The target is a Bet v I/Major latex protein domain-containing protein from Pteridaceae.

Target sequence: MTRPCLRCLLLQTKTNEYEGQFKCKVSARRLWRSIVQDAHHSLPNAVPKCIACVEYDGPPAQPGSLRILYYQRDYAIRISKENALDRLVLATKEKFLEVDHDSFRVKIEVVEGGYIGSMVKSYNYIIQFIEGDEPDTCTVHWKVEYKALSQKLKLKMAAMLEEVIPLSIKGIEAYLLSNNEYR

Starting minibinder sequence: MRVRLSPREEKLARYLVDALVEYLRERGRYSPEELERAREIAEEFLRRYGPSAYGDLYSSVIEALARGR

The two are predicted to dock like this:
């Protein structure tokens, strides 16, 4: 059994980060109202192949409240098999840590499910919607802080987030562009 | 007073059980009898703890199946 060197140990316990900025053709207020305040309606409709329903424990978008995002069955099975894990990932339980309704900034801890226990031991994300220069546009700033379970899983997480986060934003944008909800 | 699942919670529990059993079936390591036992264990677990306990569902069923082997 090899003893990890200090550098390898620091990589295993160090918080890793993803950060991205994405231009959207919907306003920051509209994104805030839909995916932060009203996710129980918006998410199953915006990402119906992935999210089956959303449940709350406590008021939506208040610090300390929880939301549980239950995956669609086929999606849950696929992501569980693709991660080569002996676990079925059925949902993600999220806790609102910080909510700023004036600046459209939210910080959320994934408490259970999702990547917890399968790829990471901690996973937090921060989203801020910044109104764009043109009407009905914004920039989405999305940051993820995570502690991967291993060096191999750190690399897998980084690649996955680079693919999944932009796709999620495009799906939500497309849903909102297709209707007048949350205007 | 007994714990009762709402109609919405019952629907969610059935969904979670179906997802678990289908996942086990696709793994190909379980007999039809073991899959039926997994369903029964999962249903009892969710009846007792509710669907919000989904995070322990898979491990609880796997451990129970292993004890029966």
């Amino acid at each position: 059994m090899t003893r990890p060197c200090l550098r390898c140990l620091l990589l295993q316990t160090k918080t890793n980060e993803y950060e991205g900025q994405f231009k959207c053709k919907v306003s920051a207020r509209r994104l805030w109202r839909s995916i932060v305040q009203d996710a129980h309606h918006s998410l199953p409709n915006a990402v119906p192949k992935c999210i089956a329903c959303v449940e709350y424990d406590g008021p939506p978008a208040q610090p300390g409240s929880l939301r549980i995002l239950y995956y669609q069955r086929d999606y849950a099975i696929r992501i569980s098999k693709e991660n080569a894990l002996d676990r079925l990932v059925l949902a993600t339980k999220e806790k609102f840590l910080e909510v700023d309704h004036d600046s459209f900034r939210v910080k959320i801890e994934v408490v259970e499910g999702g990547y917890i226990g399968s790829m990471v031991k901690s996973y937090n994300y921060i989203i801020q919607f910044i109104e764009g220069d043109e009407p009905d546009t914004c920039t989405v700033h999305w940051k993820v802080e995570y502690k991967a379970l291993s060096q191999k899983l750190k690399l897998k997480m980084a690649a996955m987030l680079e693919e999944v986060i932009p796709l999620s934003i495009k799906g939500i944008e497309a849903y909102l562009l297709s209707n007048n909800e949350y205007r | 007073m007994r714990v009762r699942l709402s109609p919405r919670e019952e629907k969610l529990a059935r969904y979670l059980v179906d997802a678990l059993v289908e996942y086990l079936r696709e793994r190909g390591r379980y007999s039809p009898e073991e899959l039926e036992r997994a369903r029964e264990i999962a249903e009892e677990f969710l009846r007792r703890y509710g669907p919000s306990a989904y995070g322990d569902l898979y491990s609880s069923v796997i451990e129970a199946l292993a004890r029966g082997r």

All structures and outcomes here are computed rather than measured, with each effect judged by comparing predicted interfaces.

What happens when the starting binder, our first parent, takes L12->Y and Y23->S in helix 1? Predicted binding is weaker. In the parent, L12 rests against target Y70, while Y23 lies among target I77, S80, K81, R87 and L88 and hydrogen bonds to the backbone of L85 and R87. The variant cannot be placed reliably on the target. Serine is probably too short to fill the tyrosine's place, though the bulkier residue at position 12 may also contribute.

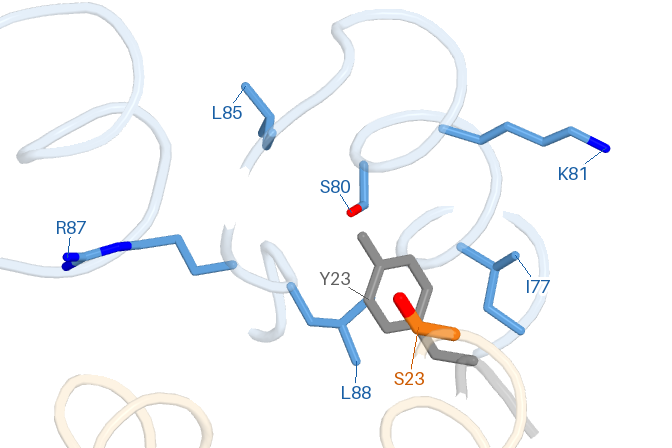
Binder Y23->S, with the old side chain in gray, the new one in orange, and target I77, S80, K81, L85, R87 and L88 in blue. In every panel, a dashed line is a polar contact in that particular model; only those that persist from model to model count as bonds in the text.

How about R8->A with L16->F, also in helix 1? The pair is computed to be unfavorable. Binder R8 forms a salt bridge with target E55, and L16 sits against target Y70 and L90. Alanine gives up the charge and phenylalanine may crowd its neighbors, but with no dependable model of the complex, either could be responsible.

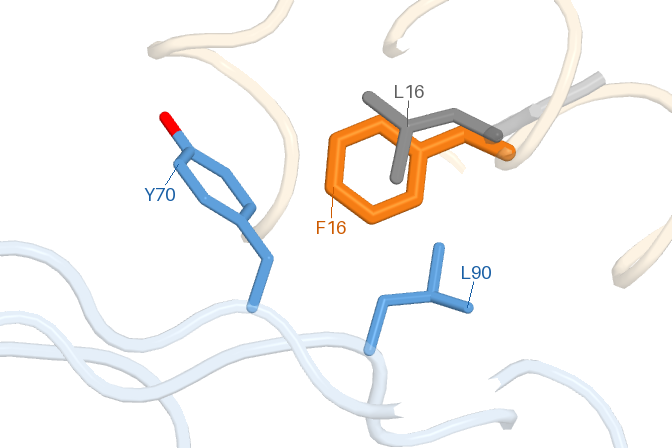
Binder L16->F beside target Y70 and L90.

What do R27->K in helix 1 and S52->R in helix 3 bring? They bring a predicted gain, and this design becomes the parent. Lysine keeps the salt bridge that R27 makes with target D86. Where serine only grazes target Y70 and K93, R52 reaches target D57, lying against it and pairing with its charge, and hydrogen bonds to the backbone of target Y56. These new contacts offer a plausible explanation, although neither change is tested alone.

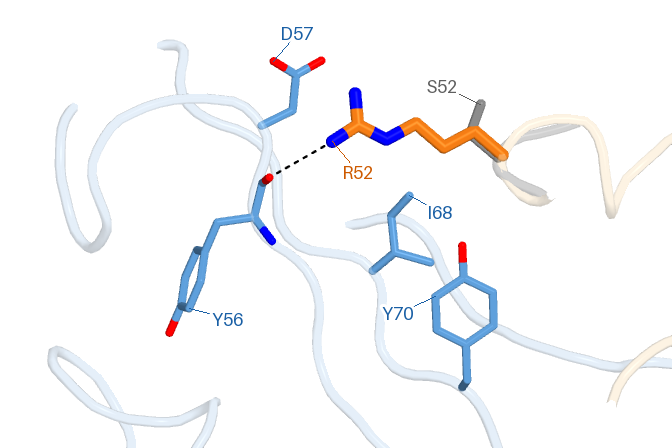
Binder S52->R with target Y56, D57, I68 and Y70.

Where do R8->P and R52->I take this new parent? Predicted binding is much weaker, and the binder's position becomes uncertain. Both arginines pair with acids on a target strand, R8 with E55 and R52 with D57, and both hydrogen bond to its backbone. Neither replacement side chain can do that, and proline may also disturb helix 1.

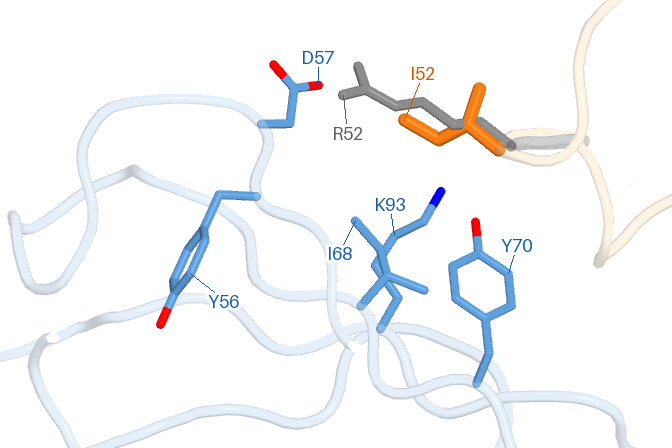
Binder R52->I near target Y56, D57, I68, Y70 and K93.

What if Y15->S in helix 1 comes with P51->I and S59->D in helix 3? The result is a large predicted gain, and all three changes pass into the parent. Binder S59 has no lasting partner, whereas D59 forms a salt bridge with target R87. I51, like the proline before it, only brushes the target.

There are apparent costs too. Binder Y15 lies against target Q72 and R73 and hydrogen bonds to the backbone of Y71 and R73, while serine hardly reaches R73. Binder R8, L16 and R52 also give up some contact, and binder E9 ends up near the like charge of target E55. The new salt bridge may help, but the contacts alone do not explain so large a gain.

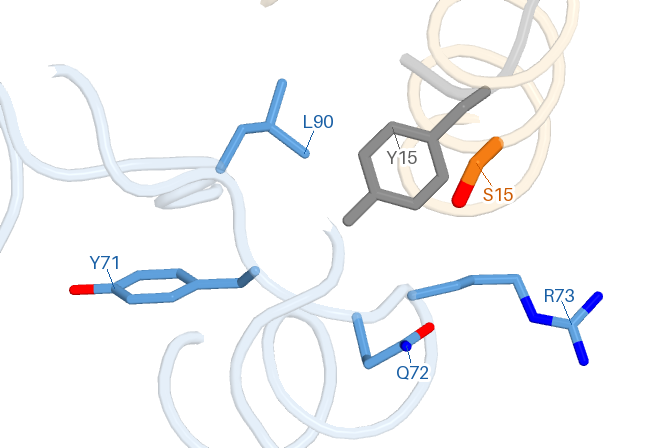
Binder Y15->S alongside target Y71, Q72, R73 and L90.

How does the design respond to Y23->F, Y54->R and D59->S? This round is predicted to be strongly deleterious, and no trustworthy arrangement emerges. Phenylalanine lacks the hydroxyl available to Y23 for its hydrogen bonds with target D86 and the backbone of R87. In helix 3, arginine puts a charge where Y54 covers the largely nonpolar target I68, Y70 and A91, and serine cannot keep the salt bridge to target R87. Any of these could matter.

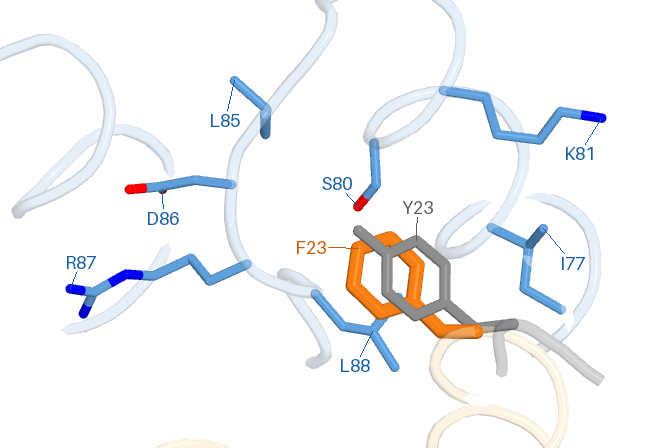
Binder Y23->F among target I77, S80, K81 and L85 through L88.

What comes of L20->F and E22->R in helix 1? A large predicted loss follows. In the parent, L20 meets target L88 and E22 leans on target I77. Both replacements are bigger and may fit poorly against these aliphatic side chains, but the variant's placement is too doubtful to confirm that.

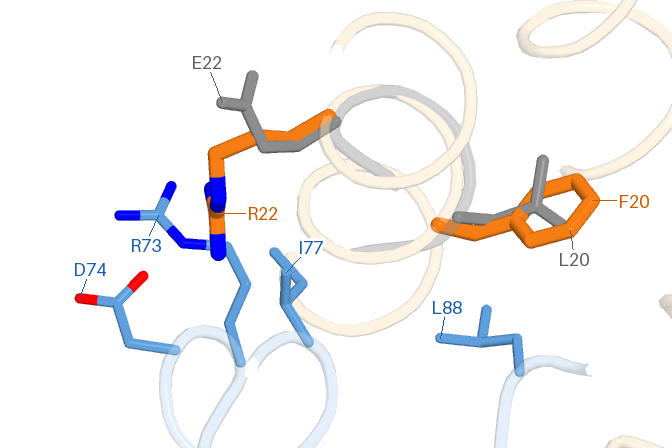
Binder L20->F and E22->R, laid onto the parent's pose, with target R73, D74, I77 and L88.

And if E9->N and D18->S in helix 1 accompany Y58->A in helix 3? The combination is computed to be unfavorable. Asparagine removes the like charge near target E55, and S18 gains a hydrogen bond to target R73, both of which look helpful. Alanine, however, loses the contact of Y58 with target R87 and L88. Binder A19 also leaves target R73, while binder Y23 leaves target S80 and moves its backbone hydrogen bond from R87 to D86. The lost packing seems to outweigh the polar improvements.

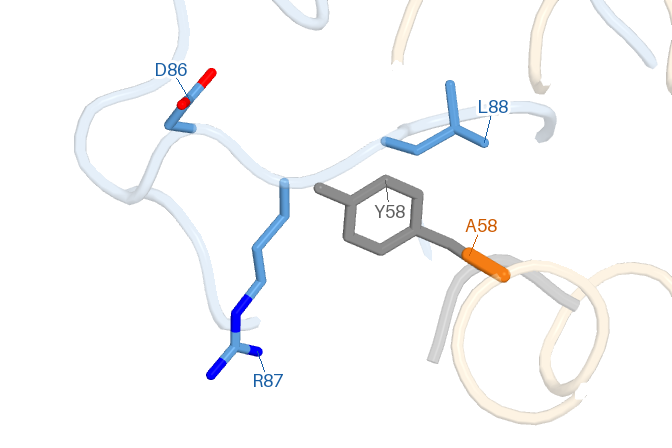
Binder Y58->A next to target D86, R87 and L88.

What is the effect of E26->K, I51->E and R52->A together? Predicted binding is far weaker, with no settled position for the binder. E26, in helix 1, pairs with target K81, so lysine would set positive against positive. Alanine removes the salt bridge from R52 to target D57, and glutamate at 51 would lie near the acidic target E55. Mismatched charge is a reasonable reading of all three.

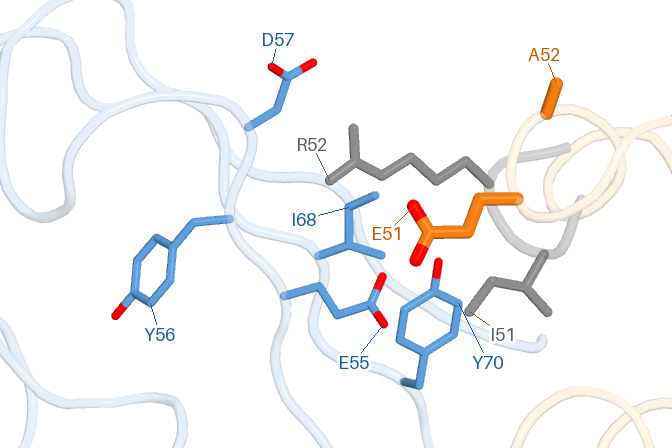
Binder I51->E and R52->A, superimposed on the parent's pose, with target E55, Y56, D57, I68 and Y70.

How do L12->F and A19->G fare in helix 1? They are computed to be highly unfavorable, and the complex is poorly defined. Binder L12 nestles against target C53 and Y70, and A19 against target R73. A rigid ring may not fit the leucine's space, while glycine removes a methyl group and tends to destabilize helices.

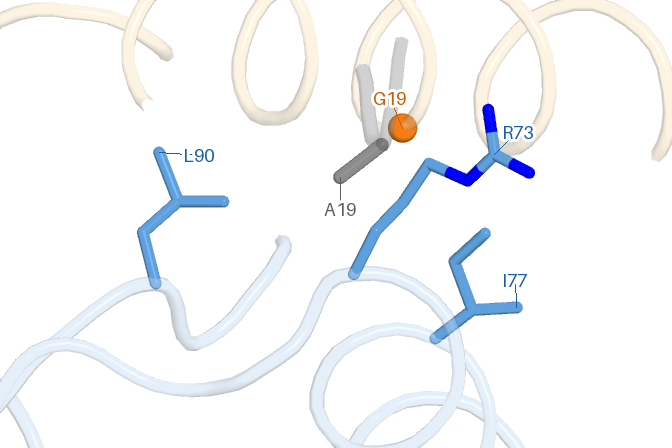
Binder A19->G facing target R73, I77 and L90.

What about A19->K, paired with R8->L? This is a large predicted loss, without a reliable structure to inspect. Leucine cannot replace the salt bridge from R8 to target E55, and lysine would bring a long, positive side chain up to the positive target R73. Repulsion or crowding there is plausible, but the round does not separate the two changes.

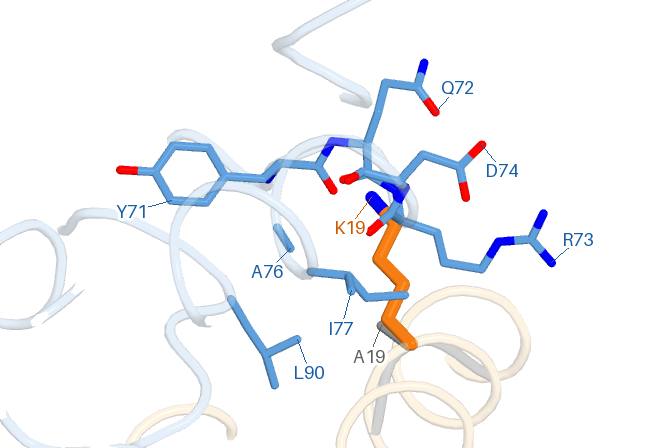
Binder A19->K, laid onto the parent's pose, with target residues including R73, D74, A76 and I77.

Which way do L12->F, R52->G and D59->E move the design? They move it toward much weaker predicted binding, leaving its placement unresolved. Glycine strips away the side chain that reaches target D57 and the backbone of Y56, and phenylalanine again adds bulk beside target C53 and Y70. Glutamate keeps the charge that suits target R87, but whether its extra length is tolerated cannot be read from this combination.

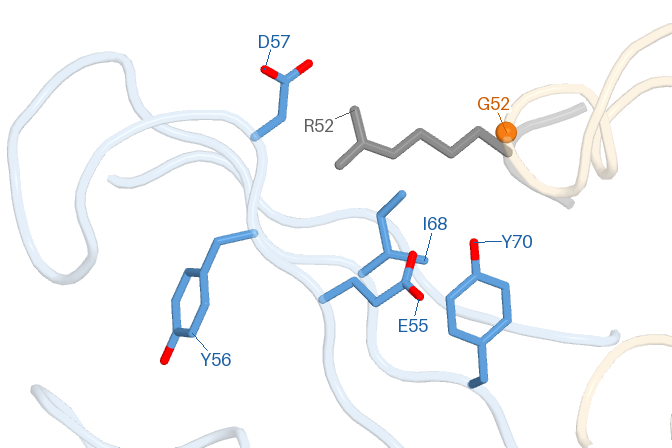
Binder R52->G, overlaid on the parent's pose, with target E55, Y56, D57, I68 and Y70.

What if L12->F comes instead with Y23->E and Y54->L? The set is predicted to be severely deleterious, and it yields no credible docked structure. Glutamate trades the ring that lies on target S80, R87 and L88 for a negative charge near target D86. Leucine offers less surface than Y54 to target I68, Y70 and A91, though its share is unknown. Since L12->F has only appeared in company, its own cost is also unclear.

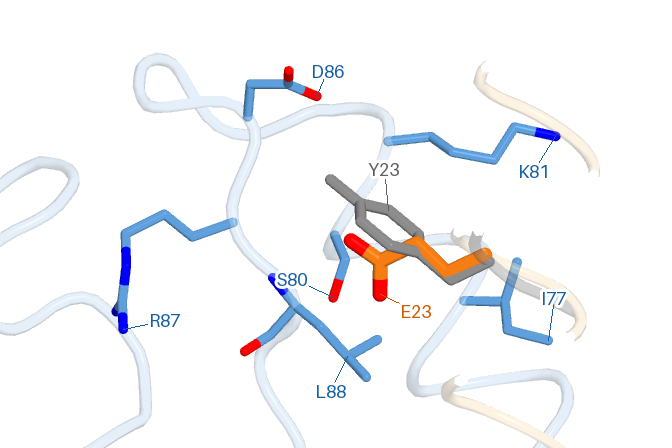
Binder Y23->E, placed on the parent's pose, amid target I77, S80, K81, D86, R87 and L88.

How do R8->Y, Y23->I and Y58->H compare with the parent? They give a large predicted loss, and where the binder sits is unclear. Binder Y23 and Y58 both press on target R87 and L88, from different helices. Isoleucine has no hydroxyl for hydrogen bonding, and histidine is smaller and more polar than tyrosine, so the hold on this target loop probably loosens. Position 8 also loses its charge opposite target E55.

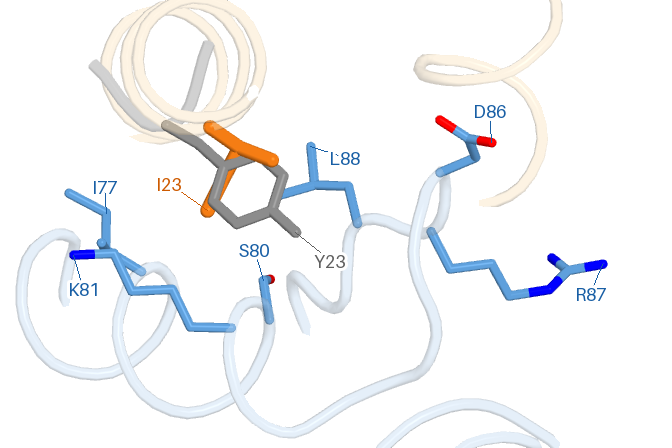
Binder Y23->I with target I77, S80, K81, D86, R87 and L88.

What follows from L16->W and A19->Y, a turn apart in helix 1? The pair is computed to be very unfavorable. Binder L16 touches target L90, and A19 lies against target R73. Two big aromatic groups here could hold the helix away from the target, although the model is too uncertain to show a clash.

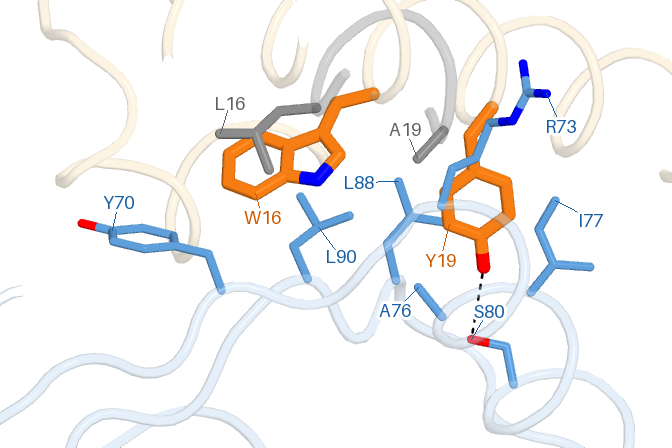
Binder L16->W and A19->Y near target Y70, R73, A76, I77, S80, L88 and L90.

What do I51->P and Y54->A do in helix 3? Predicted binding is much weaker. The backbones of binder P51 and R52 gain hydrogen bonds to target Y70, but A54 touches only Y70, losing target I68 and A91. Binder Y23 and R52 lose their hydrogen bonds to the target backbone, and binder D56 comes near the like charge of target E112. The new bonds apparently cannot offset these costs.

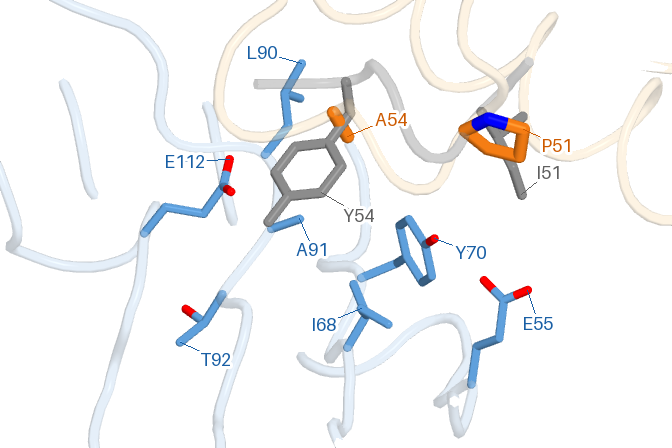
Binder I51->P and Y54->A with target residues including E55, I68, Y70, A91 and E112.

What happens with R2->Y in the N-terminal loop, plus Y54->I and G55->L in helix 3? This round is predicted to be beneficial, and its changes are kept. Position 2 makes no persistent contact before or after. I54 rests on target Y70 and L90, and where glycine merely skims target R87, L55 lies against target A91, K93 and E112.

Binder L16 regains target Y70, A19 reaches target I77, and Y23 hydrogen bonds to the backbone of target L85. Meanwhile, binder R8 and K27 lose their salt bridges, and R52 loses its bond to the target backbone. The two aliphatic side chains seem to share and extend the work of Y54, which may be why it can be replaced here, whereas the rounds with arginine, leucine or alanine at 54 all retain G55. None of these changes is isolated, however.

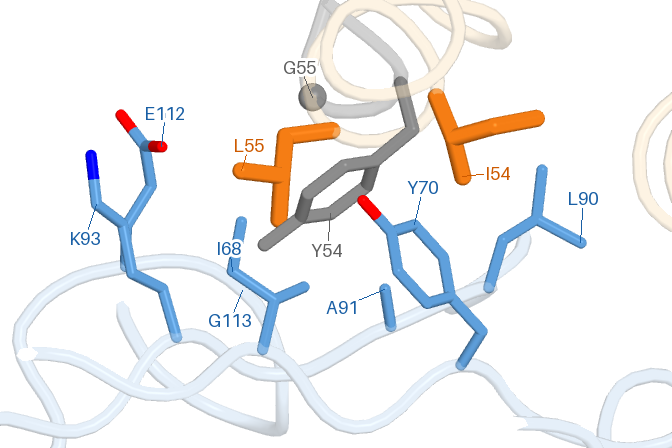
Binder Y54->I and G55->L against target I68, Y70, L90, A91, K93, E112 and G113.

This design is the best overall, with far stronger predicted binding than the start. It carries R2->Y, Y15->S, R27->K, P51->I, S52->R, Y54->I, G55->L and S59->D.

Final sequence: MYVRLSPREEKLARSLVDALVEYLREKGRYSPEELERAREIAEEFLRRYGIRAILDLYDSVIEALARGR

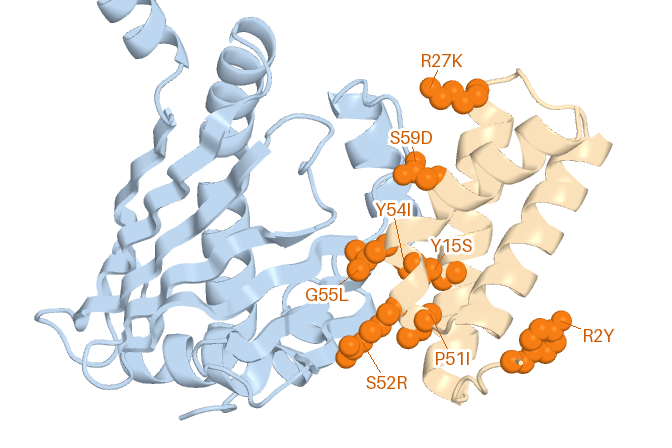
The whole final complex, with the target in pale blue, the binder in pale orange and the side chains that differ from the start as orange spheres.

So what does this target want from a binder? The predictions favor medium-sized aliphatic side chains at binder positions 12, 16, 20, 54, 55 and 57, covering the surface around target Y70, L88, L90 and A91, with a small alanine at 19 against target R73 and I77. They also favor tyrosines at binder 23 and 58, which combine packing with hydrogen bonds along the target loop from L85 to L88. Around this core they favor complementary charges: binder R52 facing target E55 and D57, binder E26 facing target K81, and binder D59 facing target R87. The ring at binder 15 and the salt bridges from 8 and 27 appear dispensable when other contacts compensate.

Because every round combines changes, the warnings for single positions are inferences. Predicted losses accompany aromatic bulk at binder 12, 16, 19 or 20, glycine or lysine at 19, replacement of Y23 or Y58, and removal or reversal of the paired charges. They also accompany every replacement of R8 tried, and the loss of Y54 without a hydrophobic neighbor at 55 to share its work.